Designing a minibinder against a DUF6457 domain-containing protein

The target is a DUF6457 domain-containing protein from Streptosporangiaceae, possibly a single domain of it. Its site is mostly helical and largely hydrophobic, with some charged side chains among the aliphatic and aromatic ones.

Target sequence: MNVLEEWTERVCRELGIDPTQVDRTLVLDLTRDVAHGVARPAAPLTAYLLGLAQGAGTAGPDAAGRLSRMAKDWAAETAETVSAETPSAETPTTETPSDT

Starting design, a 77-residue minibinder: SNSDKAAALGGLYFLLAVKPFLEMNDDDDPDVKRVRRALDDLGIDVDDPESVADAAKNPDKIAKLIKVFADILAEAQ

Predicted structure:
């Protein structure tokens, strides 16, 4: 039996939380994705917000996965924003609107 | 679900995420030192499941530790 699994079930029981709502793998993957894609100290804060939403019953299904996707999209949007400030240079020199 | 359950699950997820924050960085990192000092002051041992369980159900400890992370994040801006 995993010590963290036993610990999680114990805390859940003490707090009246359904332990099947706690997917430790998804929480840790979210933490990693936020730390890497957003900021290191944002990862525990985001995990806290996820737990609040799940505990309040407002998170909906796969909330950890959705937030993890948001963190990855945040990182990609930052990269795209830098690229988007460079006009599409790969467009060929053949331009149709060069008519007069 | 009620506000006590929300706070408790939030605290649990938060503490689950604190451990990788500490492990991903060197103990000499000023942010790691700051978090470890706060943990010591609050009596939280993230490697001890009983200590983490106690902290997760303690709203005062969670709020104080959250403030440490929020301050670190704000200072990085």
């Amino acid at each position: 039996m995993n010590v963290l699994e036993e610990w999680t079930e114990r805390v859940c029981r003490e707090l009246g939380i359904d332990p099947t709502q706690v997917d430790r793998t998804l929480v840790l993957d979210l933490t990693r994705d936020v730390a890497h894609g957003v900021a290191r100290p944002a990862a525990p804060l985001t995990a806290y917000l996820l737990g609040l939403a799940q505990g309040a019953g407002t998170a909906g299904p796969d909330a950890a996965g959705r937030l993890s996707r948001m963190a990855k999209d945040w990182a990609a949007e930052t990269a795209e924003t830098v690229s988007a400030e460079t006009p599409s240079a790969e467009t060929p020199t053949t331009e149709t609107p060069s008519d007069t | 679900s009620n506000s006590d359950k929300a706070a408790a699950l939030g605290g649990l997820y938060f503490l689950l995420a604190v451990k990788p924050f500490l492990e991903m960085n060197d103990d000499d990192d000023p942010d790691v030192k700051r978090v470890r000092r706060a943990l010591d002051d609050l009596g939280i041992d993230v490697d001890d499941p009983e200590s983490v369980a106690d902290a997760a159900k303690n709203p005062d400890k969670i709020a104080k530790l959250i403030k440490v992370f929020a301050d670190i994040l704000a200072e990085a801006q």

All structures and binding outcomes here are computed predictions, not experimental measurements. At the outset, the binder's helix 1 runs across the site, helix 3 meets target Trp7 and Leu15, and helix 4 covers target Pro41, Leu45 and Tyr48. Each variant is built on the best design so far, the working design, and compared with it.

1. The first variant pairs p.Asn25Tyr with p.Ile66Tyr. Binder Asn25, in a loop, hydrogen-bonds to target Arg40, while Ile66 in helix 4 rests on target Leu45 and Tyr48. Together the changes have a neutral influence on predicted binding, and neither is kept. Both tyrosines retain the old neighbours, but the hydrogen bond goes, and binder Ala6 leaves target Leu52. The larger rings seem to add little overall.

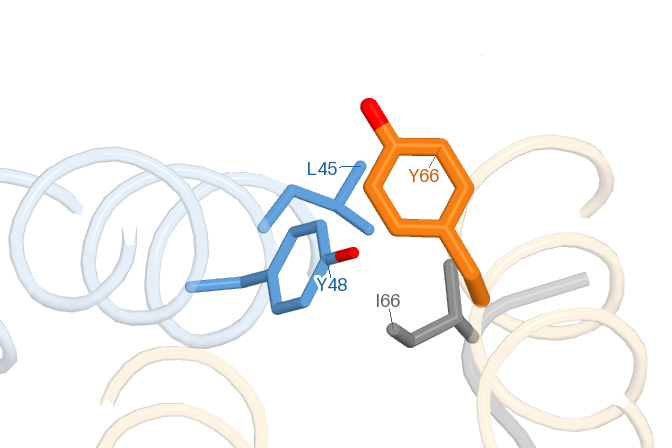
Binder p.Ile66Tyr beside target Leu45 and Tyr48, with the old side chain gray, the new one orange and target residues blue. Dashes in these pictures mark polar contacts in a single prediction; the discussion ignores those that don't recur across predictions.

2. The change p.Pro20Lys replaces a helix 1 proline that only grazes target Leu28 and Thr31. Swap it in and the binder is predicted to bind more strongly, so this becomes the working design. Lys20 settles against both residues, and binder Val18 reaches target Pro44. Proline lacks the backbone NH that a helix uses for hydrogen bonding, so its removal may let the helix seat better.

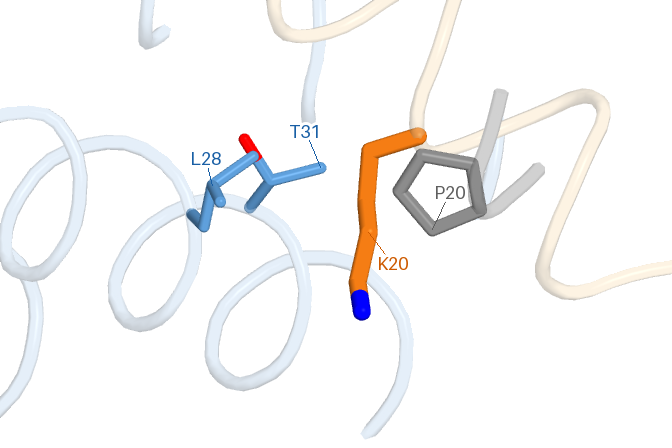
Binder p.Pro20Lys with target Leu28 and Thr31.

3. Next come p.Ala53Met and p.Ile62Ser. In the working design, Ala53 in helix 3 touches target Glu14 and Leu15, and Ile62 in helix 4 touches target Tyr48. Under this variant, the modelled interaction is disfavoured, and the pair is dropped. Met53 reaches target Trp7, Val11 and Glu14, Ser62 has no lasting contact, and binder Val46 loses its backbone hydrogen bond to Trp7. Uncovering Tyr48 or displacing helix 3 could each be responsible.

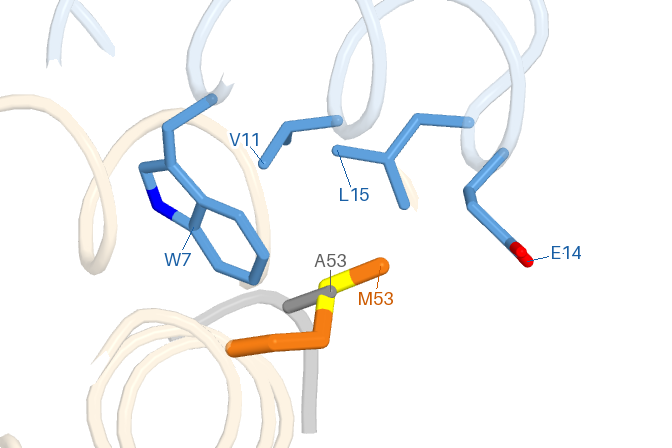
Binder p.Ala53Met among target Trp7, Val11, Glu14 and Leu15.

4. Here p.Ala8Arg accompanies p.Asn25Tyr. Ala8 in helix 1 scarcely reaches target Leu15 and Ile17, while Asn25 hydrogen-bonds to target Arg40. With both engineered in, the target is expected to find the binder a tighter partner, and both are carried forward. Arg8 lies against Leu15 and hydrogen-bonds to its backbone, and Tyr25 rests on Arg40 without the old bond. The new backbone bond is a plausible reason, though neither change is tested alone.

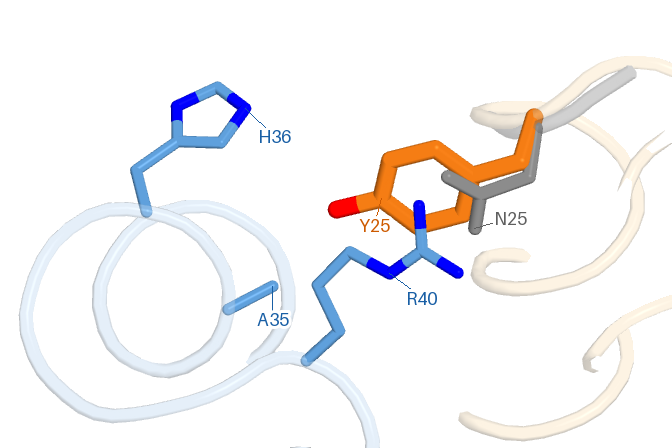
Binder p.Asn25Tyr near target Ala35, His36 and Arg40.

5. This variant combines p.Met24Glu and p.Ile62Trp. Met24, ending helix 1, lies against target Arg32 and His36, and Ile62 against target Tyr48. The pair disfavours predicted binding and is set aside. Trp62 stays on Tyr48, but Glu24 finds no stable partner despite the nearby arginine, and binder Leu16, Ala17 and Val18 each give up some packing. Helix 1 may be loosened by losing the methionine or by making room for the tryptophan.

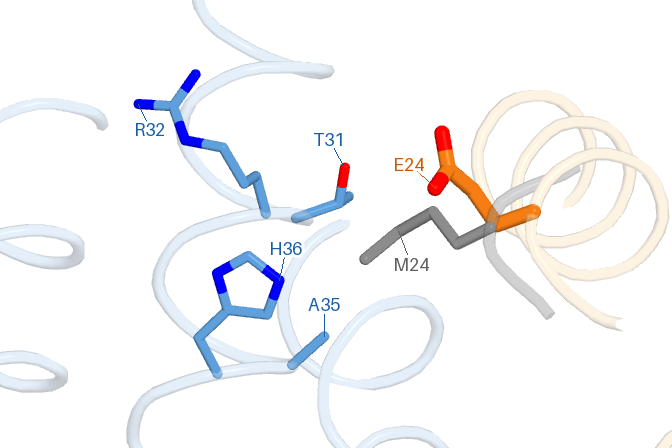
Binder p.Met24Glu with target Thr31, Arg32, Ala35 and His36.

6. In p.Ala6Met, the helix 1 alanine being replaced sits against target Leu52, Gly55 and Ala56. With methionine swapped in, the binder is predicted to bind much like the working design, so alanine stays. Met6 meets the same residues, suggesting that the extra length fits but finds nothing new.

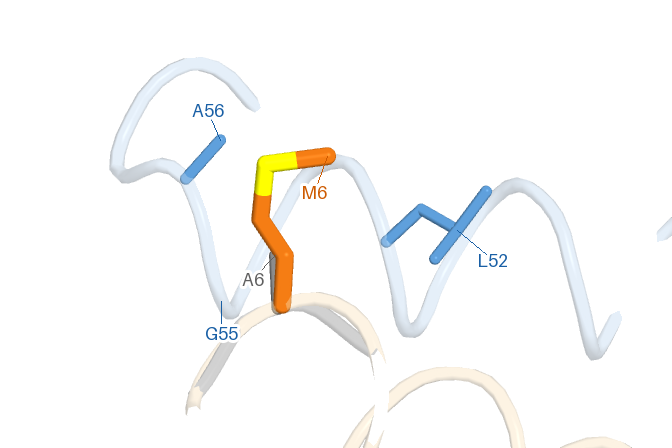
Binder p.Ala6Met beside target Leu52, Gly55 and Ala56.

7. The changes p.Ala7Trp, p.Ile66Arg and p.Leu73Val arrive together. Ala7 in helix 1 brushes target Leu52; in helix 4, Ile66 touches target Leu45 and Tyr48, and Leu73 target Pro41. The computed interaction is disfavoured, and none is kept. Trp7 of the binder remains peripheral, Arg66 keeps the old neighbours, and Val73 adds target Ala42, while binder Ala53 leaves target Leu15. A charge against hydrophobic surface at position 66 may be costly, but the changes cannot be separated.

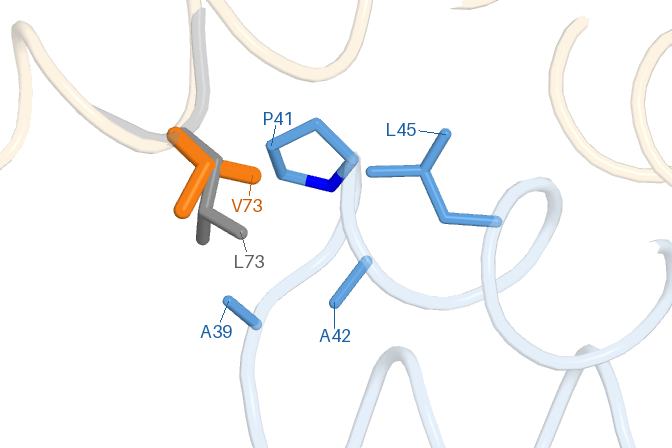
Binder p.Leu73Val with target Ala39, Pro41, Ala42 and Leu45.

8. Both p.Ala70Thr and p.Leu73Tyr fall in helix 4, where Ala70 skims target Leu45 and Leu73 rests on target Pro41. If they are built in, the target is predicted to find an essentially unchanged partner, and the working design stands. Thr70 now meets Leu45, and Tyr73 spans target Ala39 and Pro41. Extra contact at this edge apparently counts for little.

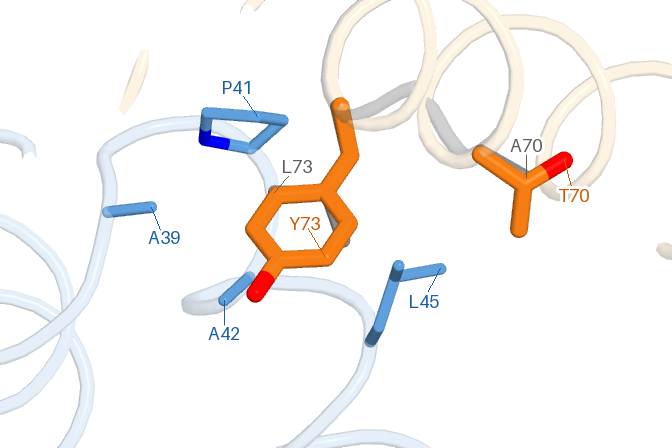
Binder p.Leu73Tyr and p.Ala70Thr near target Ala39, Pro41, Ala42 and Leu45.

9. The change p.Leu12Ile moves the branch point of a helix 1 side chain touching target Trp7 and Val11. Its influence on modelled binding is neutral, and leucine stays. Ile12 leaves Trp7, keeps Val11 and adds target Cys12, Leu15 and Ile17, while binder Tyr13 gains a hydrogen bond to the backbone of target Gln21. The contacts do not explain why nothing is gained.

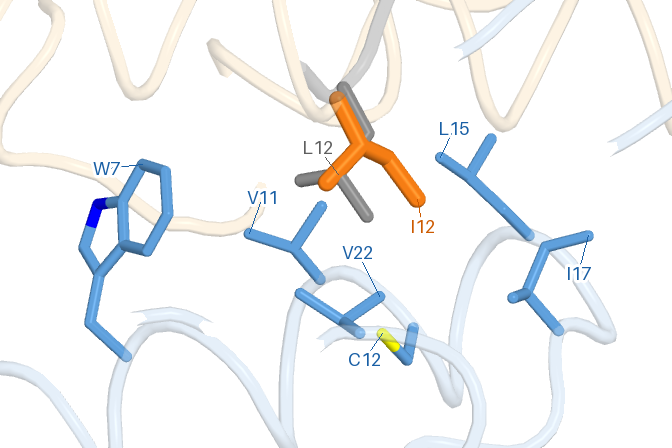
Binder p.Leu12Ile among target Trp7, Val11, Cys12, Leu15, Ile17 and Val22.

10. Now p.Leu16Met is paired with p.Leu73Ala. Leu16 in helix 1 nestles among target Trp7, Arg24, Val27 and Leu28, and Leu73 touches target Pro41. Swap these in and predicted binding ends up about the same, so neither is adopted. Met16 exchanges Leu28 for target Val22, and Ala73 still reaches Pro41. Methionine probably preserves the hydrophobic fill, and position 73 seems to need little bulk.

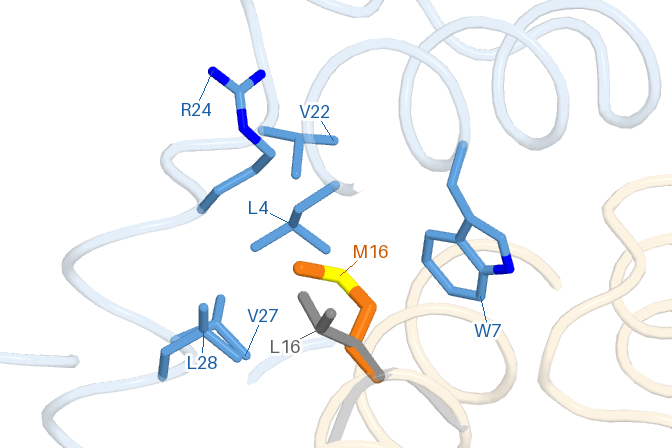
Binder p.Leu16Met among target Trp7, Val22, Arg24, Val27 and Leu28.

11. With p.Leu16Gln and p.Tyr25Trp, that same leucine changes along with the loop tyrosine lying on target Arg40. Under this variant, interaction is predicted to be disfavoured, and both are discarded. Gln16 retains only target Trp7, whereas Trp25 keeps Arg40 and adds target His36. A polar amide probably suits the surface around target Val27 and Leu28 poorly, although the tryptophan may contribute.

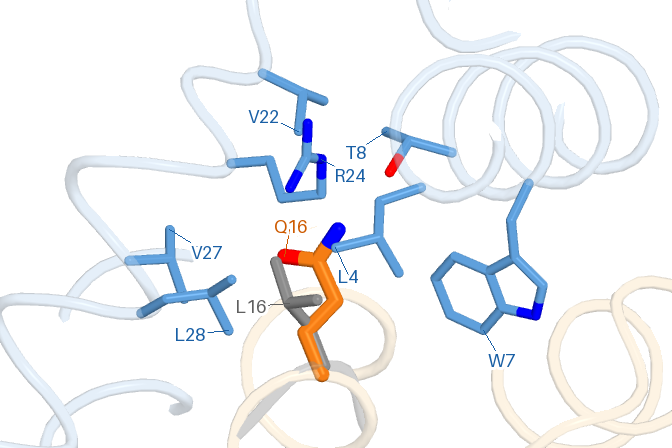
Binder p.Leu16Gln with target Trp7, Val22, Arg24, Val27 and Leu28.

12. Early in helix 1 come p.Lys5Arg, p.Ala7Leu and p.Leu9Tyr. In the working design, Lys5 just brushes target Gly55 and Ala7 target Leu52, while Leu9 lies on target Ile17, Gly51, Gln54 and Gly55. With these engineered in, the target is expected to find a tighter partner, and all three enter the working design. Arg5 rests on Gly55 and hydrogen-bonds to its backbone, Leu7 stays marginal, and Tyr9 keeps the leucine's neighbours; binder Leu12 leaves target Trp7. Glycines leave the backbone accessible, which may suit both a flat ring and an arginine donor, but the credit belongs to the set.

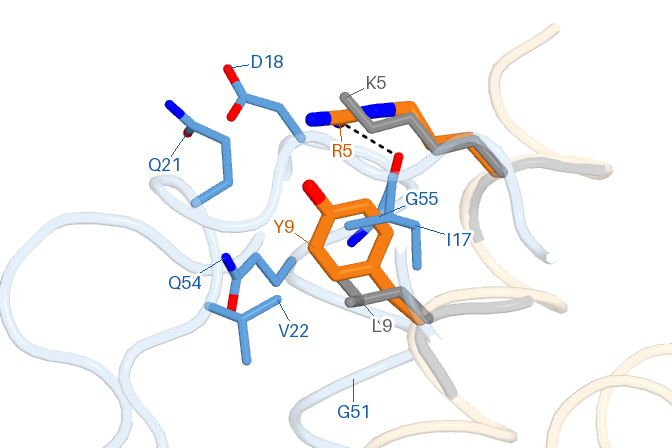
Binder p.Leu9Tyr and p.Lys5Arg near target Ile17, Gly51, Gln54 and Gly55.

13. This variant carries p.Phe21Val and p.Val46Phe. Phe21 in helix 1 leans on target Arg40, and the backbone of loop residue Val46 hydrogen-bonds to target Trp7. The pair is neutral for computed binding and is not retained. Val21 touches target Pro44 instead, Phe46 keeps the bond and adds packing against Trp7, and binder Leu16 loses target Arg24 and Leu28. Gains and losses may cancel.

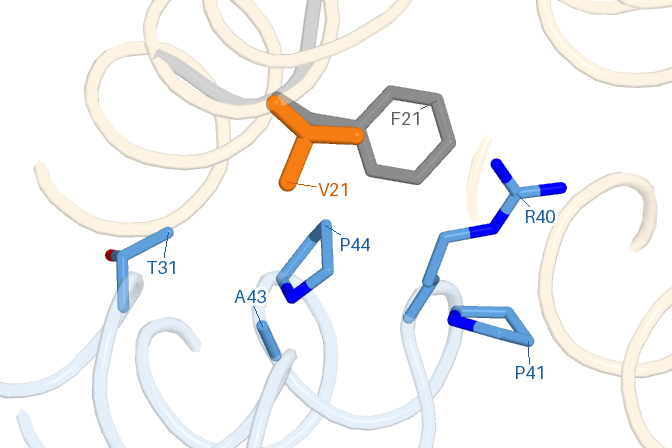
Binder p.Phe21Val with target Thr31, Arg40, Pro41, Ala43 and Pro44.

14. The change p.Lys20Ala trims the lysine lying on target Leu28 and Thr31. Swap it in and the binder is modelled to bind about as well as the working design, which keeps Lys20. Ala20 hardly reaches either residue, and binder Met24 leaves target His36. This suggests that the earlier gain here owes more to removing proline than to the lysine's packing.

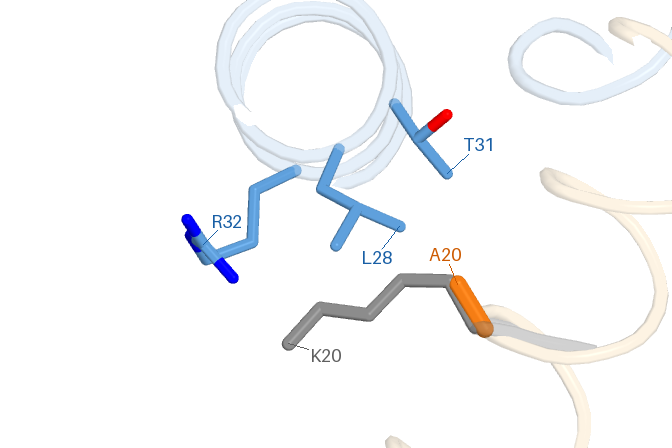
Binder p.Lys20Ala beside target Leu28, Thr31 and Arg32.

15. Here p.Lys20Ala returns with p.Ile66Leu, altering the lysine on target Leu28 and Thr31 and the isoleucine on target Leu45 and Tyr48. The predicted interaction is essentially unaffected, and neither change is taken up. Ala20 again makes only glancing contact, Leu66 holds Tyr48 alone, and binder Val18 leaves target Pro44. Contact between position 66 and Leu45 appears dispensable.

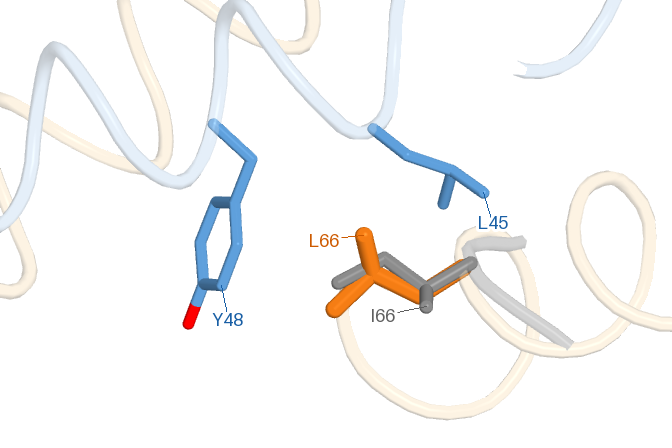
Binder p.Ile66Leu with target Leu45 and Tyr48.

16. The pair p.Val18Leu and p.Tyr25Pro replaces a helix 1 valine on target Pro44 and the loop tyrosine on target Arg40. With both installed, the target is predicted to find much the same partner, so the working design stands. Leu18 only skims Pro44 and Pro25 has no persistent contact. Binder Met24 loses its packing and Asp31 its salt bridge to Arg40, while the backbone of binder Phe21 gains a hydrogen bond to that arginine. It is unclear from the contacts why these losses cost so little.

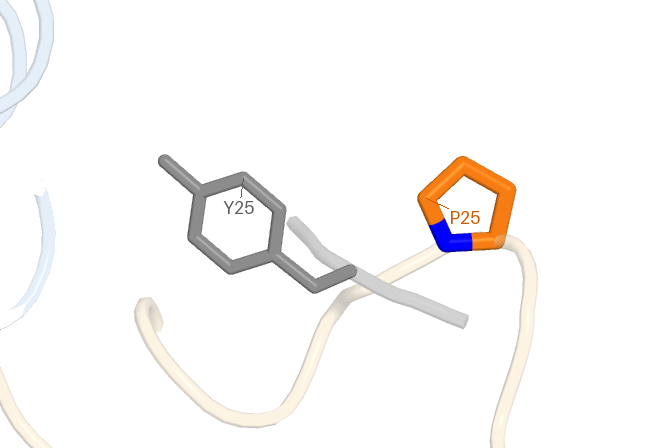
Binder p.Tyr25Pro, with the old binder laid onto the new pose and no target residue near enough to draw.

17. In p.Leu12Tyr with p.Phe69Leu, the outgoing Leu12 touches target Val11 and Val22, and Phe69 in helix 4 covers target Pro41, Pro44 and Leu45. The combination disfavours predicted binding and is dropped. Tyr12 adds target Trp7, Cys12, Leu15 and Ile17, and Leu69 keeps the ring's neighbours, so the contacts alone do not explain it. Tyrosine may crowd a hydrophobic pocket or bury its hydroxyl, or leucine may cover the prolines less well.

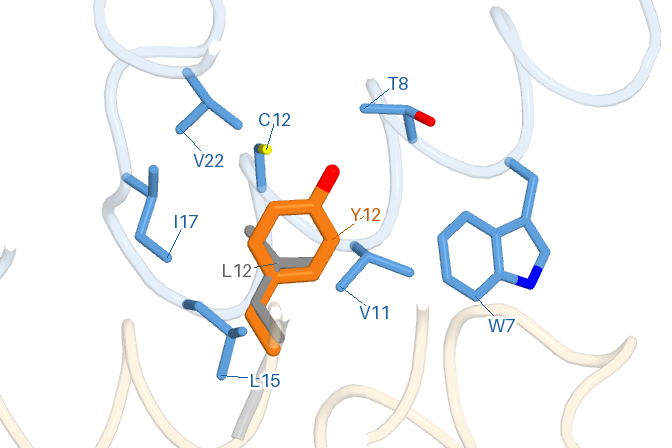
Binder p.Leu12Tyr among target Trp7, Val11, Cys12, Leu15, Ile17 and Val22.

The best design overall is variant 12, predicted to bind far better than the start. It carries p.Lys5Arg, p.Ala7Leu, p.Ala8Arg, p.Leu9Tyr, p.Pro20Lys and p.Asn25Tyr, and its interface is modelled with confidence.

Final sequence: SNSDRALRYGGLYFLLAVKKFLEMYDDDDPDVKRVRRALDDLGIDVDDPESVADAAKNPDKIAKLIKVFADILAEAQ

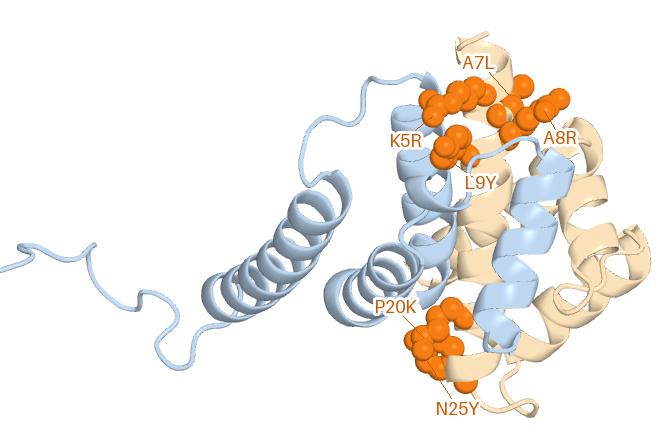
The whole final complex, with the target pale blue, the binder pale orange and side chains that differ from the start as orange spheres.

For this target, the predictions favour a binder whose helix 1 carries most of the interface, with lysine or alanine rather than proline at position 20. They favour designs with arginines at 5 and 8, reaching the backbone of target Gly55 and Leu15, and tyrosine at 9 over target Gly51 and Gly55, although each was tested only in company. Binder position 12 appears to suit leucine or isoleucine, 16 leucine or methionine, and 24 methionine. Binder Tyr13, never varied, sits among hydrophobic residues and hydrogen-bonds to target Gln54.

On the flanks, the favoured design keeps a small Ala53 by target Leu15, aliphatic side chains at 62 and 66 on target Tyr48, and Phe69 over target Pro41 and Pro44. Its Asp29 and Asp31, also never varied, form salt bridges with target Arg40. Binder positions 6, 25, 70 and 73 look more permissive.

The predictions argue against polar or charged replacements at binder positions 16, 24, 62 and 66, and against much larger side chains at 12, 53 and 62, though all these warnings come from combined changes. Simply touching more of the target does not reliably improve predicted binding.